# Designing a minibinder for a tail assembly chaperone protein

Target, tail assembly chaperone protein: MENKKIVSIQDLIKNKEAIQERKNKLYDIEIPNFGVVTVKQPTMGLVAEATKMDDGGDQYLIYESFVEPKLKDSALLKAYECSEPTDIVNKIFKAGEIAFISKAIMSCAGYGNDLKFKLHDELKN

Starting binder: SREAELRKARRIVHLLEDAVAEGPAQMGTPPFQKGLARNAAFFKAVGDPELTRQFEALRAEVARQLQ

Predicted starting complex, target first:
């Protein structure tokens, strides 16, 4: 049974903690033939910055969004001989995986998700 | 464009701040030092005094951590 509820101001006030917490949830991404990684939801500012880059936006988004493994780890970057921090993404992942992971990270924050919409009907029988 | 250059400069500063916070393990490596030199040339070309000051302060901190 579909329990669709019209959202009210009182709902937002009553459920403040749950509404805010859903924005902090972490997501696991299973990468075929590689393993499972954990990411956080990108902020709007991060997405905007990555989208505006001439190149390397996916790498920047991935670099900033990874929680586990921690891609900022200095010993990791040393081991992979990185000259720029975001090089680590290209050193670890295949080009197609980078595109896939970037899209998955965007989806965690709601980007590209299908939404249903219809004309508001103010008249009820 | 100039706007794109400034965005890139701010991003490089942010990334170097992260590297400084993570500690010196990678800092002494040839790749890191080469990247640092390349970025120094970029900030000189951009010519923004405040961003250059921020970058050079971080560069000095890298040198301190390597001592």
């Amino acid at each position: 049974m579909e329990n669709k509820k019209i959202v009210s101001i009182q709902d937002l006030i009553k459920n403040k903690e749950a509404i805010q917490e859903r924005k902090n949830k972490l997501y696991d991404i299973e990468i075929p033939n590689f393993g499972v990684v954990t990411v956080k939801q990108p902020t709007m500012g991060l997405v905007a910055e990555a989208t505006k880059m001439d190149d390397g936006g996916d790498q920047y988004l991935i670099y900033e969004s990874f929680v586990e493994p921690k891609l900022k780890d200095s010993a990791l970057l040393k081991a992979y001989e990185c000259s720029e921090p975001t090089d680590i993404v290209n050193k670890i992942f295949k080009a197609g995986e980078i595109a896939f992971i970037s899209k998955a990270i965007m989806s965690c924050a709601g980007y590209g998700n299908d939404l249903k919409f219809k004309l508001h009907d103010e008249l009820k029988n | 464009s100039r706007e794109a250059e400034l965005r890139k400069a701010r991003r490089i500063v942010h990334l170097l701040e992260d590297a400084v916070a993570e500690g010196p393990a990678q800092m002494g490596t040839p790749p890191f030092q080469k990247g640092l030199a390349r970025n120094a040339a970029f900030f000189k070309a951009v010519g923004d005094p405040e961003l250059t000051r921020q970058f050079e302060a971080l560069r000095a901190e890298v040198a301190r951590q390597l001592q």

All structures and outcomes described here are computed predictions, and none comes from an experiment.

## Trial 1: asparagine in place of Arg11, serine in place of Asp18, aspartate in place of Asn39

Binder Arg11 forms a salt bridge with target Glu49 and rests against Met53 and Tyr60. Binder Asp18 pairs with target Lys72, and binder Asn39 hydrogen-bonds to target Glu84. Can other polar residues serve?

Result: The substitutions are predicted to be severely damaging, leaving no reliable binding pose. Lost salt bridges and repulsion from Glu84 are plausible causes. The starting design remains the baseline, which changes only when a trial improves on it.

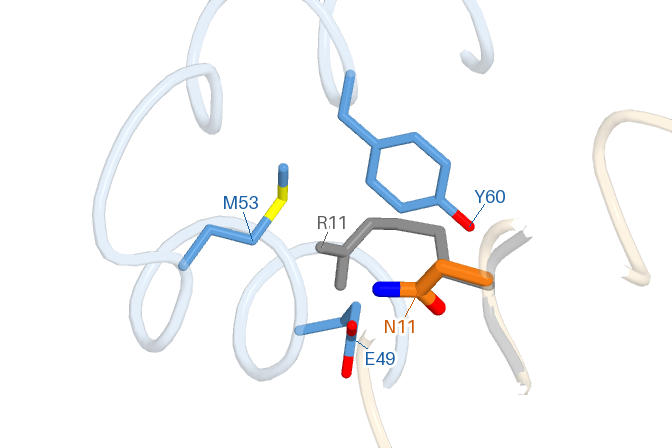
Asparagine (orange) in place of Arg11 (gray), overlaid on the baseline pose beside target Glu49, Met53 and Tyr60 (blue). In every panel, a dashed line is a polar contact in that particular model; the text goes by what most predictions agree on, which may be fewer bonds.

## Trial 2: glutamate in place of Arg7, alanine in place of Pro31

Binder Arg7 lies against target Lys52, and binder Pro31 against target Glu81 and Ser83. What follows from reversing a charge and removing a ring?

Result: The pair is predicted to be advantageous and enters the baseline. Glu7 only grazes target Glu49 and Lys52, while Ala31 keeps proline's contacts. Less repulsion from Lys52 or a more adaptable third helix could explain the gain.

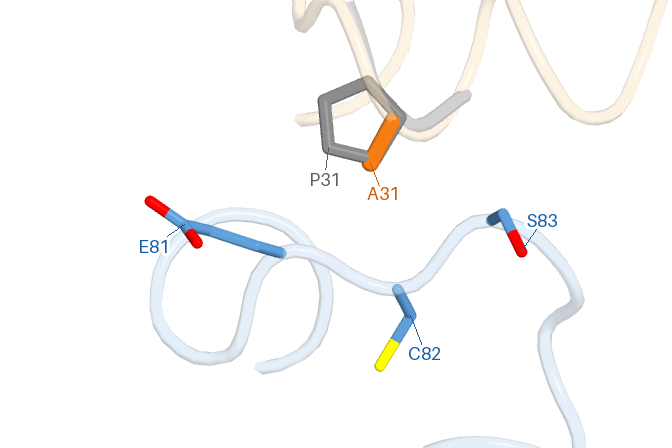
Alanine in place of Pro31, beside target Glu81, Cys82 and Ser83.

## Trial 3: lysine in place of Glu22, asparagine in place of Ala31

Binder Glu22 pairs with target Lys70, touches Lys72 and sits near Asp73. Binder Ala31 meets target Glu81 and Ser83. Which charge suits position 22?

Result: Heavy damage is predicted, with no dependable pose. The two target lysines probably repel a third.

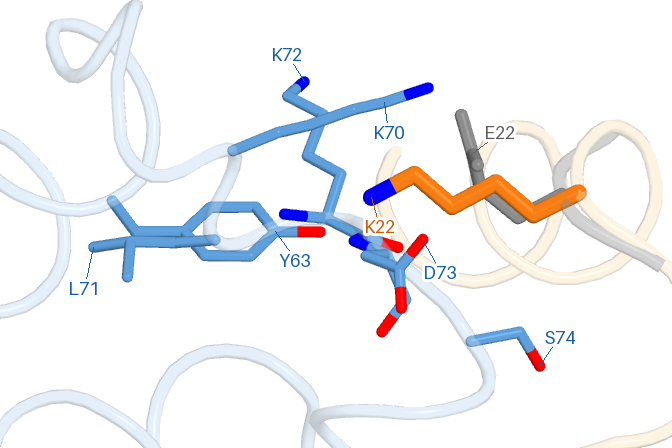
Lysine in place of Glu22, overlaid near target Lys70, Lys72 and Asp73.

## Trial 4: arginine in place of Glu7, aspartate in place of Pro24

Binder Glu7 brushes target Glu49 and Lys52, and binder Pro24 brushes target Ser74. How much do such peripheral positions matter?

Result: The combination is predicted to be strongly damaging, and the pose becomes uncertain. The starting design accommodates Arg7, so suspicion falls on Asp24, which may unsettle the second helix.

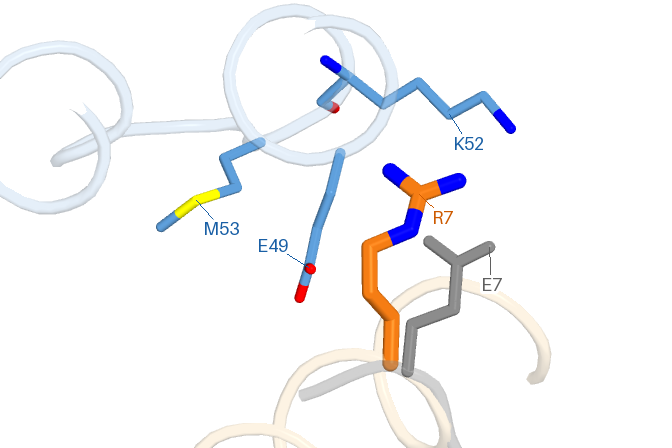
Arginine in place of Glu7, overlaid near target Glu49, Lys52 and Met53.

## Trial 5: leucine in place of Arg11, asparagine in place of Thr29, lysine in place of Ala31

Binder Arg11, Thr29 and Ala31 meet target Glu49, Lys78 and Glu81, respectively. Arg11 also covers target Met53 and Tyr60. Is hydrophobic packing enough there?

Result: This set is predicted to be very damaging, with no trustworthy pose. Leucine cannot form the salt bridge, though the other substitutions may contribute.

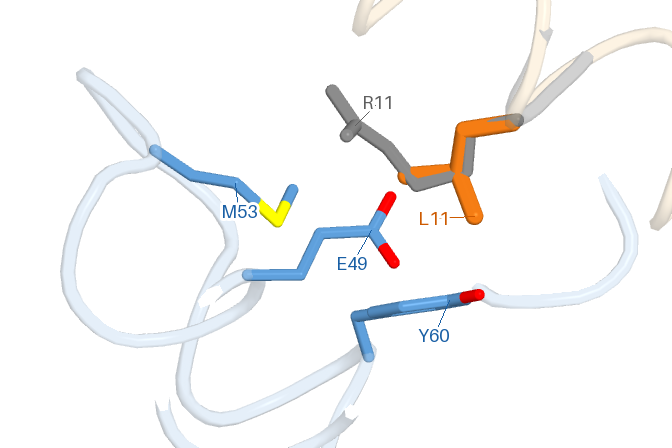
Leucine in place of Arg11, overlaid near target Glu49, Met53 and Tyr60.

## Trial 6: proline in place of Leu15, alanine in place of Pro24, leucine in place of Phe32

Binder Leu15 nestles against target Tyr63, Pro85 and Thr86. Binder Pro24 and Phe32 skim the target's loops. Are these nonpolar residues interchangeable?

Result: Severe damage is predicted, and no clear pose emerges. A mid-helix proline likely disrupts the binder's first helix.

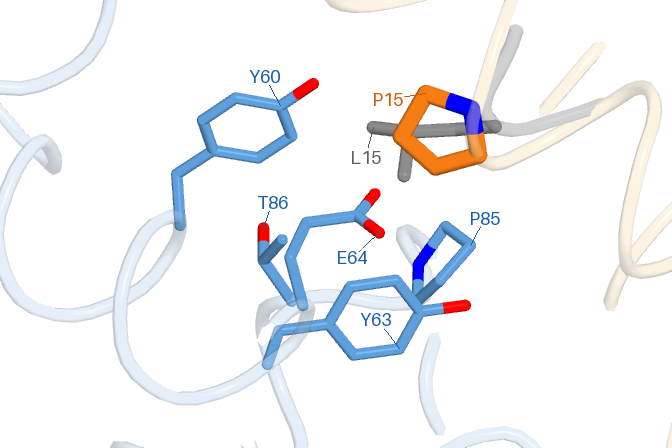
Proline in place of Leu15, overlaid near target Tyr63, Pro85 and Thr86.

## Trial 7: phenylalanine in place of Glu7, arginine in place of Ala31, proline in place of Arg38

Binder Glu7 grazes target Lys52, and binder Ala31 touches target Glu81. Binder Arg38 bonds to target Ser83 and Glu84. Can the arginine move along the third helix?

Result: The rearrangement is predicted to be highly damaging, leaving the pose unresolved. Proline removes the Glu84 salt bridge and may break the helix.

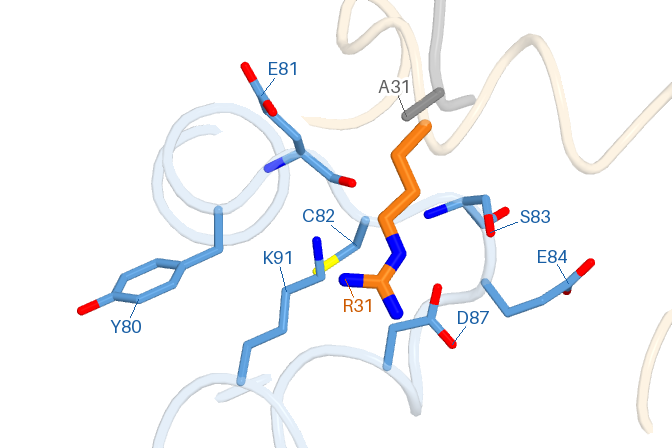
Arginine in place of Ala31, overlaid near target Glu81, Ser83 and Glu84.

## Trial 8: alanine in place of Arg11, valine in place of Phe32

Binder Arg11 spans target Glu49, Met53 and Tyr60, while binder Phe32 skims target Cys82 and Ser83. What does shrinking both do?

Result: It is predicted to be severely damaging, with no reliable placement. Alanine probably supplies neither arginine's packing nor its attraction to Glu49.

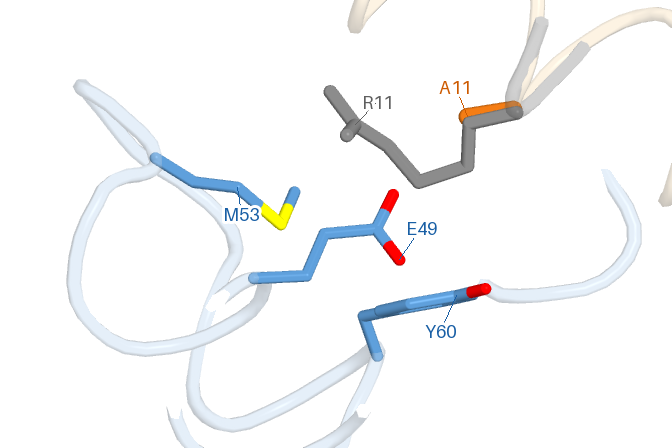
Alanine in place of Arg11, overlaid near target Glu49, Met53 and Tyr60.

## Trial 9: serine in place of Arg11 and Gly23, histidine in place of Asn39

Binder Arg11 and Asn39 engage target Glu49 and Glu84, respectively. In a binder loop, Gly23 makes a backbone hydrogen bond with target Ser74. Will different hydrogen-bonding groups fit?

Result: Major damage is predicted, without a dependable pose. Losing Arg11 is again a suspect, and the loop may need glycine's flexibility.

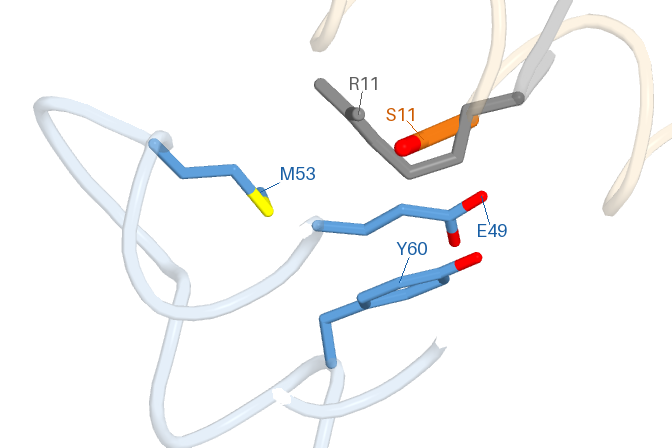
Serine in place of Arg11, with target Glu49, Met53 and Tyr60.

## Trial 10: valine in place of Leu15, proline in place of Glu22

Binder Leu15 contacts target Tyr63, Pro85 and Thr86, and binder Glu22 pairs with target Lys70. How does the first helix respond?

Result: The pair is predicted to be strongly damaging. Val15 keeps leucine's partners, but Pro22 loses the salt bridge and merely brushes target Ser74. Binder Gly23, Ala25 and Gln26 lose their backbone hydrogen bonds to Ser74, suggesting a distorted turn.

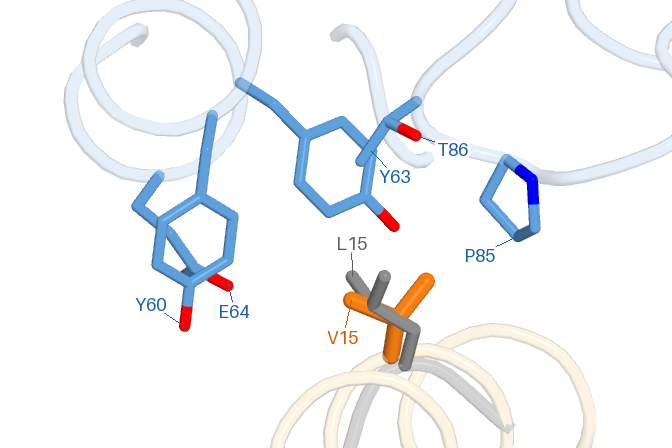
Valine in place of Leu15, with target Tyr63, Pro85 and Thr86.

## Trial 11: alanine in place of Glu22, glutamine in place of Asn39

Binder Glu22 engages target Lys70 and Lys72, and binder Asn39 bonds to target Glu84. What happens when one shortens and the other lengthens?

Result: The change is predicted to be very damaging. Ala22 settles against target Ser74, and Gln39 scarcely reaches Glu84. Binder Leu15 gains contact with target Tyr60, apparently too little to offset the lost polar bonds.

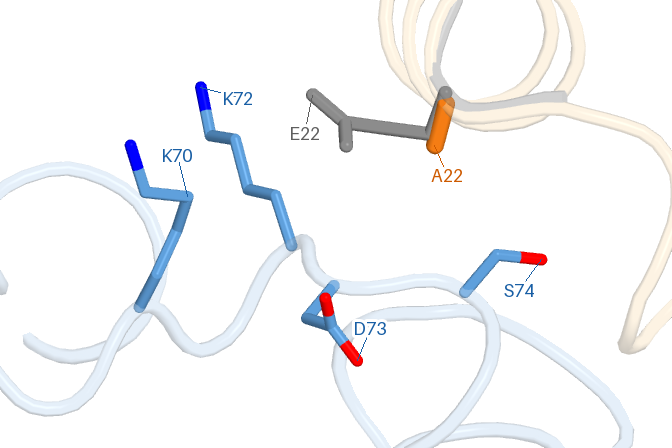
Alanine in place of Glu22, with target Lys70, Lys72 and Ser74.

## Trial 12: valine in place of Asp18, asparagine in place of Gly35

Binder Asp18 pairs with target Lys72 but lies near the like-charged Glu64. Binder Gly35 grazes target Ser83 and Glu84. Is the acid worth keeping?

Result: Heavy damage is predicted, and the pose is uncertain. The salt bridge may outweigh the repulsion, or Asn35 may crowd the target loop.

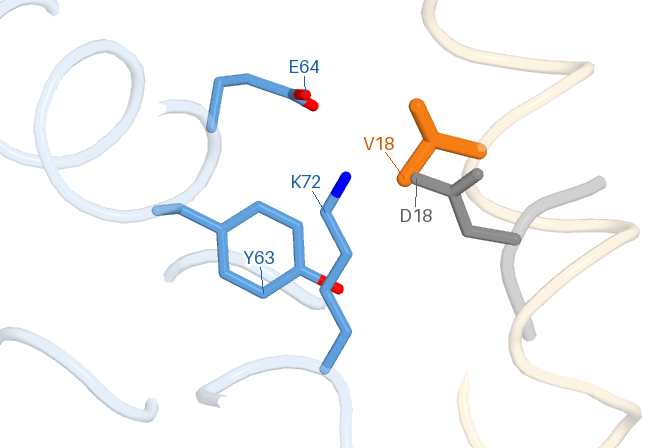
Valine in place of Asp18, with target Tyr63, Glu64 and Lys72.

## Trial 13: aspartate in place of Pro24, glutamine in place of Asn39, glutamate in place of Ala57

Binder Pro24 brushes target Ser74, binder Asn39 bonds to target Glu84, and binder Ala57 has no consistent partner. How does a more acidic binder fare?

Result: The set is predicted to be severely damaging, with no clear pose. Asp24 and Gln39 both recur from damaging trials, although neither is tested alone.

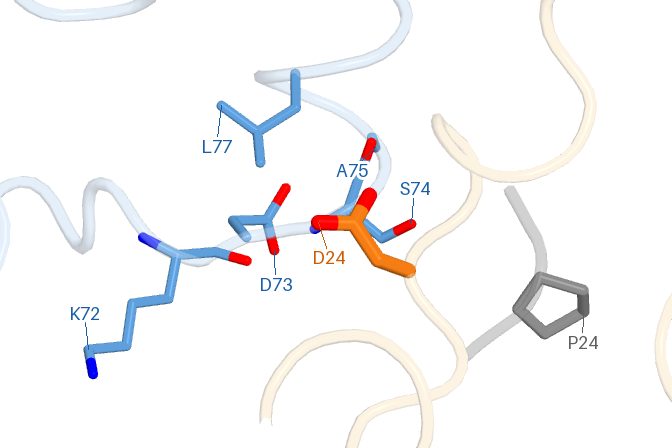
Aspartate in place of Pro24, overlaid near target Asp73 and Ser74.

## Trial 14: alanine in place of Asp18, aspartate in place of Glu22, arginine in place of Asn39

Binder Asp18, Glu22 and Asn39 bond to target Lys72, Lys70 and Glu84, respectively. Can the charge pairs be redistributed?

Result: Doing so is predicted to be highly damaging, leaving no trustworthy placement. Removing one acid and shortening another probably leaves the lysines poorly matched.

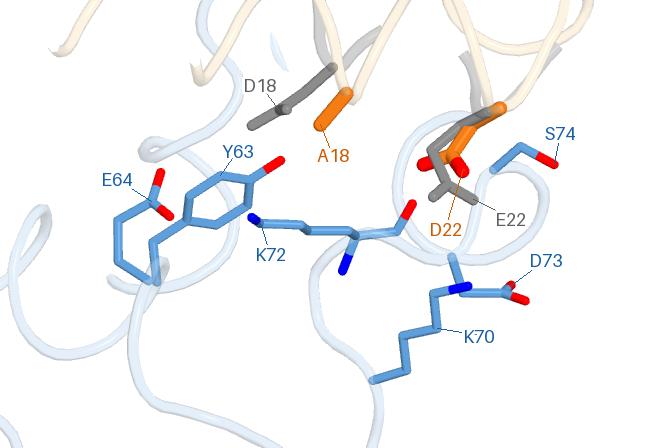
Aspartate in place of Glu22 and alanine in place of Asp18, with target Lys70 and Lys72.

## Trial 15: asparagine in place of His14, glutamine in place of Leu15, valine in place of Ala31

Binder His14 hydrogen-bonds to target Glu64, binder Leu15 covers target Tyr63 and Pro85, and binder Ala31 meets target Glu81 and Ser83. Does a more polar center suit the interface?

Result: Severe damage is predicted, with the pose unresolved. Burying glutamine against nonpolar rings is one likely cost.

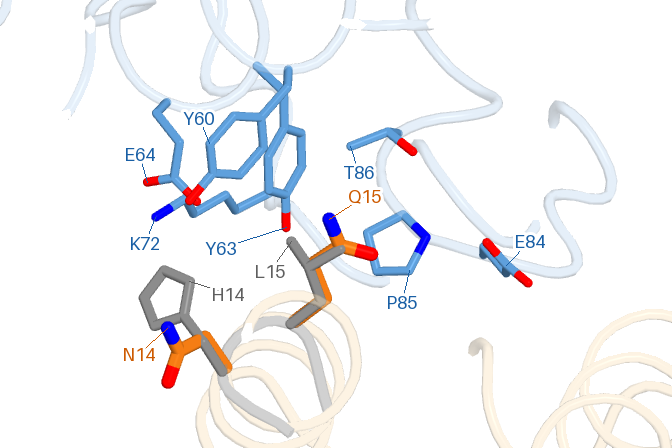
Glutamine in place of Leu15 and asparagine in place of His14, with target Tyr63, Glu64 and Pro85.

## Trial 16: arginine in place of Glu7, proline in place of Ala19, tryptophan in place of Gln26

Binder Glu7 grazes target Glu49 and Lys52, while binder Ala19 has no lasting contact. Binder Gln26 lies against target Ser74, Leu77 and Lys78. How do a charge reversal, a proline and a bulky ring combine?

Result: They are predicted to be advantageous, and all three join the baseline. Arg7 rests against Lys52, and Pro19 makes no steady contact. Trp26 keeps glutamine's packing, extends to target Cys82, Glu84 and Pro85, and hydrogen-bonds to the Cys82 backbone.

Binder Asp18, Ala31 and Leu15 gain, respectively, a hydrogen bond to target Tyr63, a backbone bond to Ser83 and packing against Tyr60. The backbone bonds to Ser74 disappear. Tryptophan plausibly compensates by filling the space between target helix and loop, though its effect is not isolated.

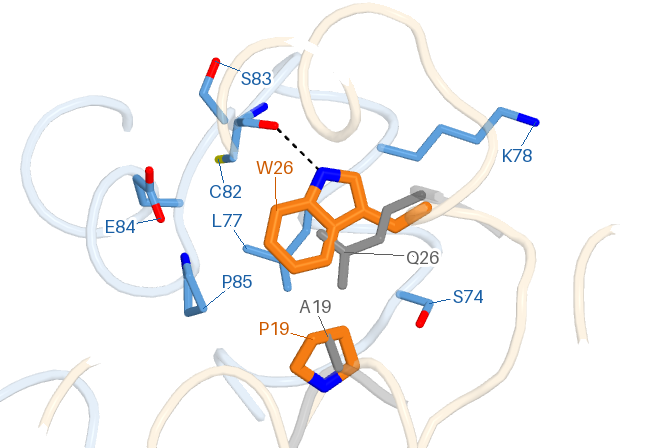
Tryptophan in place of Gln26 and proline in place of Ala19, with target Leu77, Cys82 and Pro85.

## Trial 17: histidine in place of Leu15 and Arg38, leucine in place of Ala31

Binder Leu15 sits among target Tyr60, Tyr63, Pro85 and Thr86. Binder Ala31 meets target Glu81 and Ser83, and binder Arg38 pairs with target Glu84. Can histidine handle both packing and pairing?

Result: The substitutions are predicted to be strongly damaging, without a reliable pose. Histidine is probably too polar for position 15 and too weakly charged for 38.

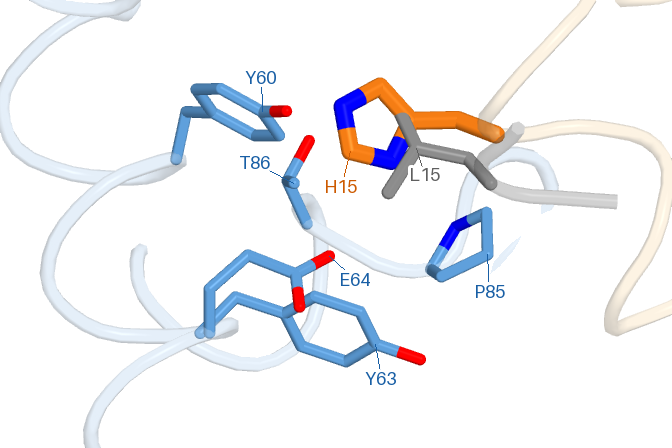
Histidine in place of Leu15, with target Tyr60, Tyr63 and Pro85.

## Trial 18: isoleucine in place of Trp26, serine in place of Phe32

Binder Trp26 reaches from target Ser74 to Pro85, while binder Phe32 skims target Cys82 and Ser83. What do smaller side chains offer?

Result: Major damage is predicted. Ile26 retains only target Ser74 and Leu77, although Ser32 bonds to the Cys82 backbone. Binder Asp18 and Glu22 lose their bonds to target Tyr63 and Lys70, suggesting that the aromatic rings help seat the binder.

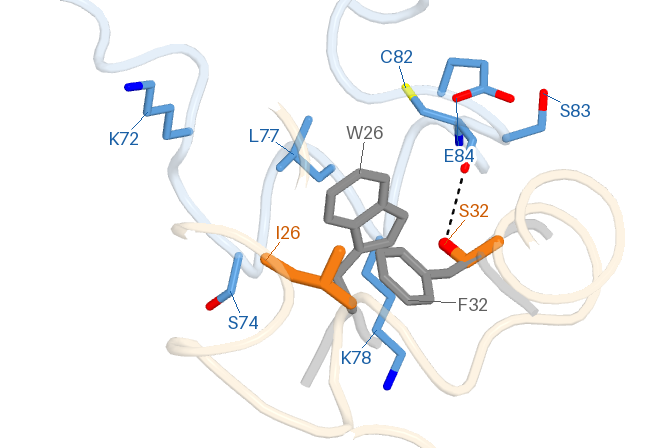
Isoleucine in place of Trp26 and serine in place of Phe32, with target Ser74, Leu77 and Cys82.

## What this target wants from a binder

The best design comes from trial 16 and is predicted to be far better than the start. It carries proline in place of Ala19, tryptophan in place of Gln26 and alanine in place of Pro31, with Arg7 restored.

Final binder: SREAELRKARRIVHLLEDPVAEGPAWMGTPAFQKGLARNAAFFKAVGDPELTRQFEALRAEVARQLQ

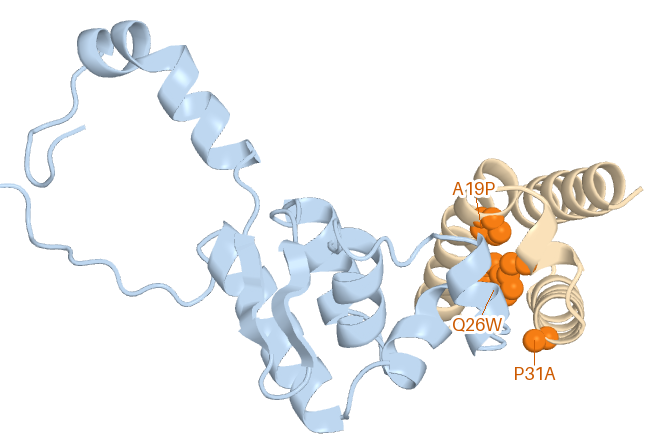
The final complex, with the target pale blue, the binder pale orange and side chains that differ from the start as orange spheres.

The predictions favor two nonpolar anchors: binder Leu15 against target Tyr60, Tyr63 and Pro85, and a large aromatic at binder position 26 reaching target Leu77, Cys82 and Pro85.

Around these, they favor complementary charges, with binder Arg11 and Arg38 facing target Glu49 and Glu84, and binder Asp18 and Glu22 facing target Lys72 and Lys70. Binder His14 and Asn39 add hydrogen bonds to target Glu64 and Glu84, and a small residue at binder position 31 fits beside target Ser83.

They disfavor removing those charges, making position 15 polar, enlarging Ala31, replacing Pro24, or putting proline at contact positions 15, 22 or 38, although proline is tolerated at 19. Because every trial combines substitutions, each single-position preference remains an inference.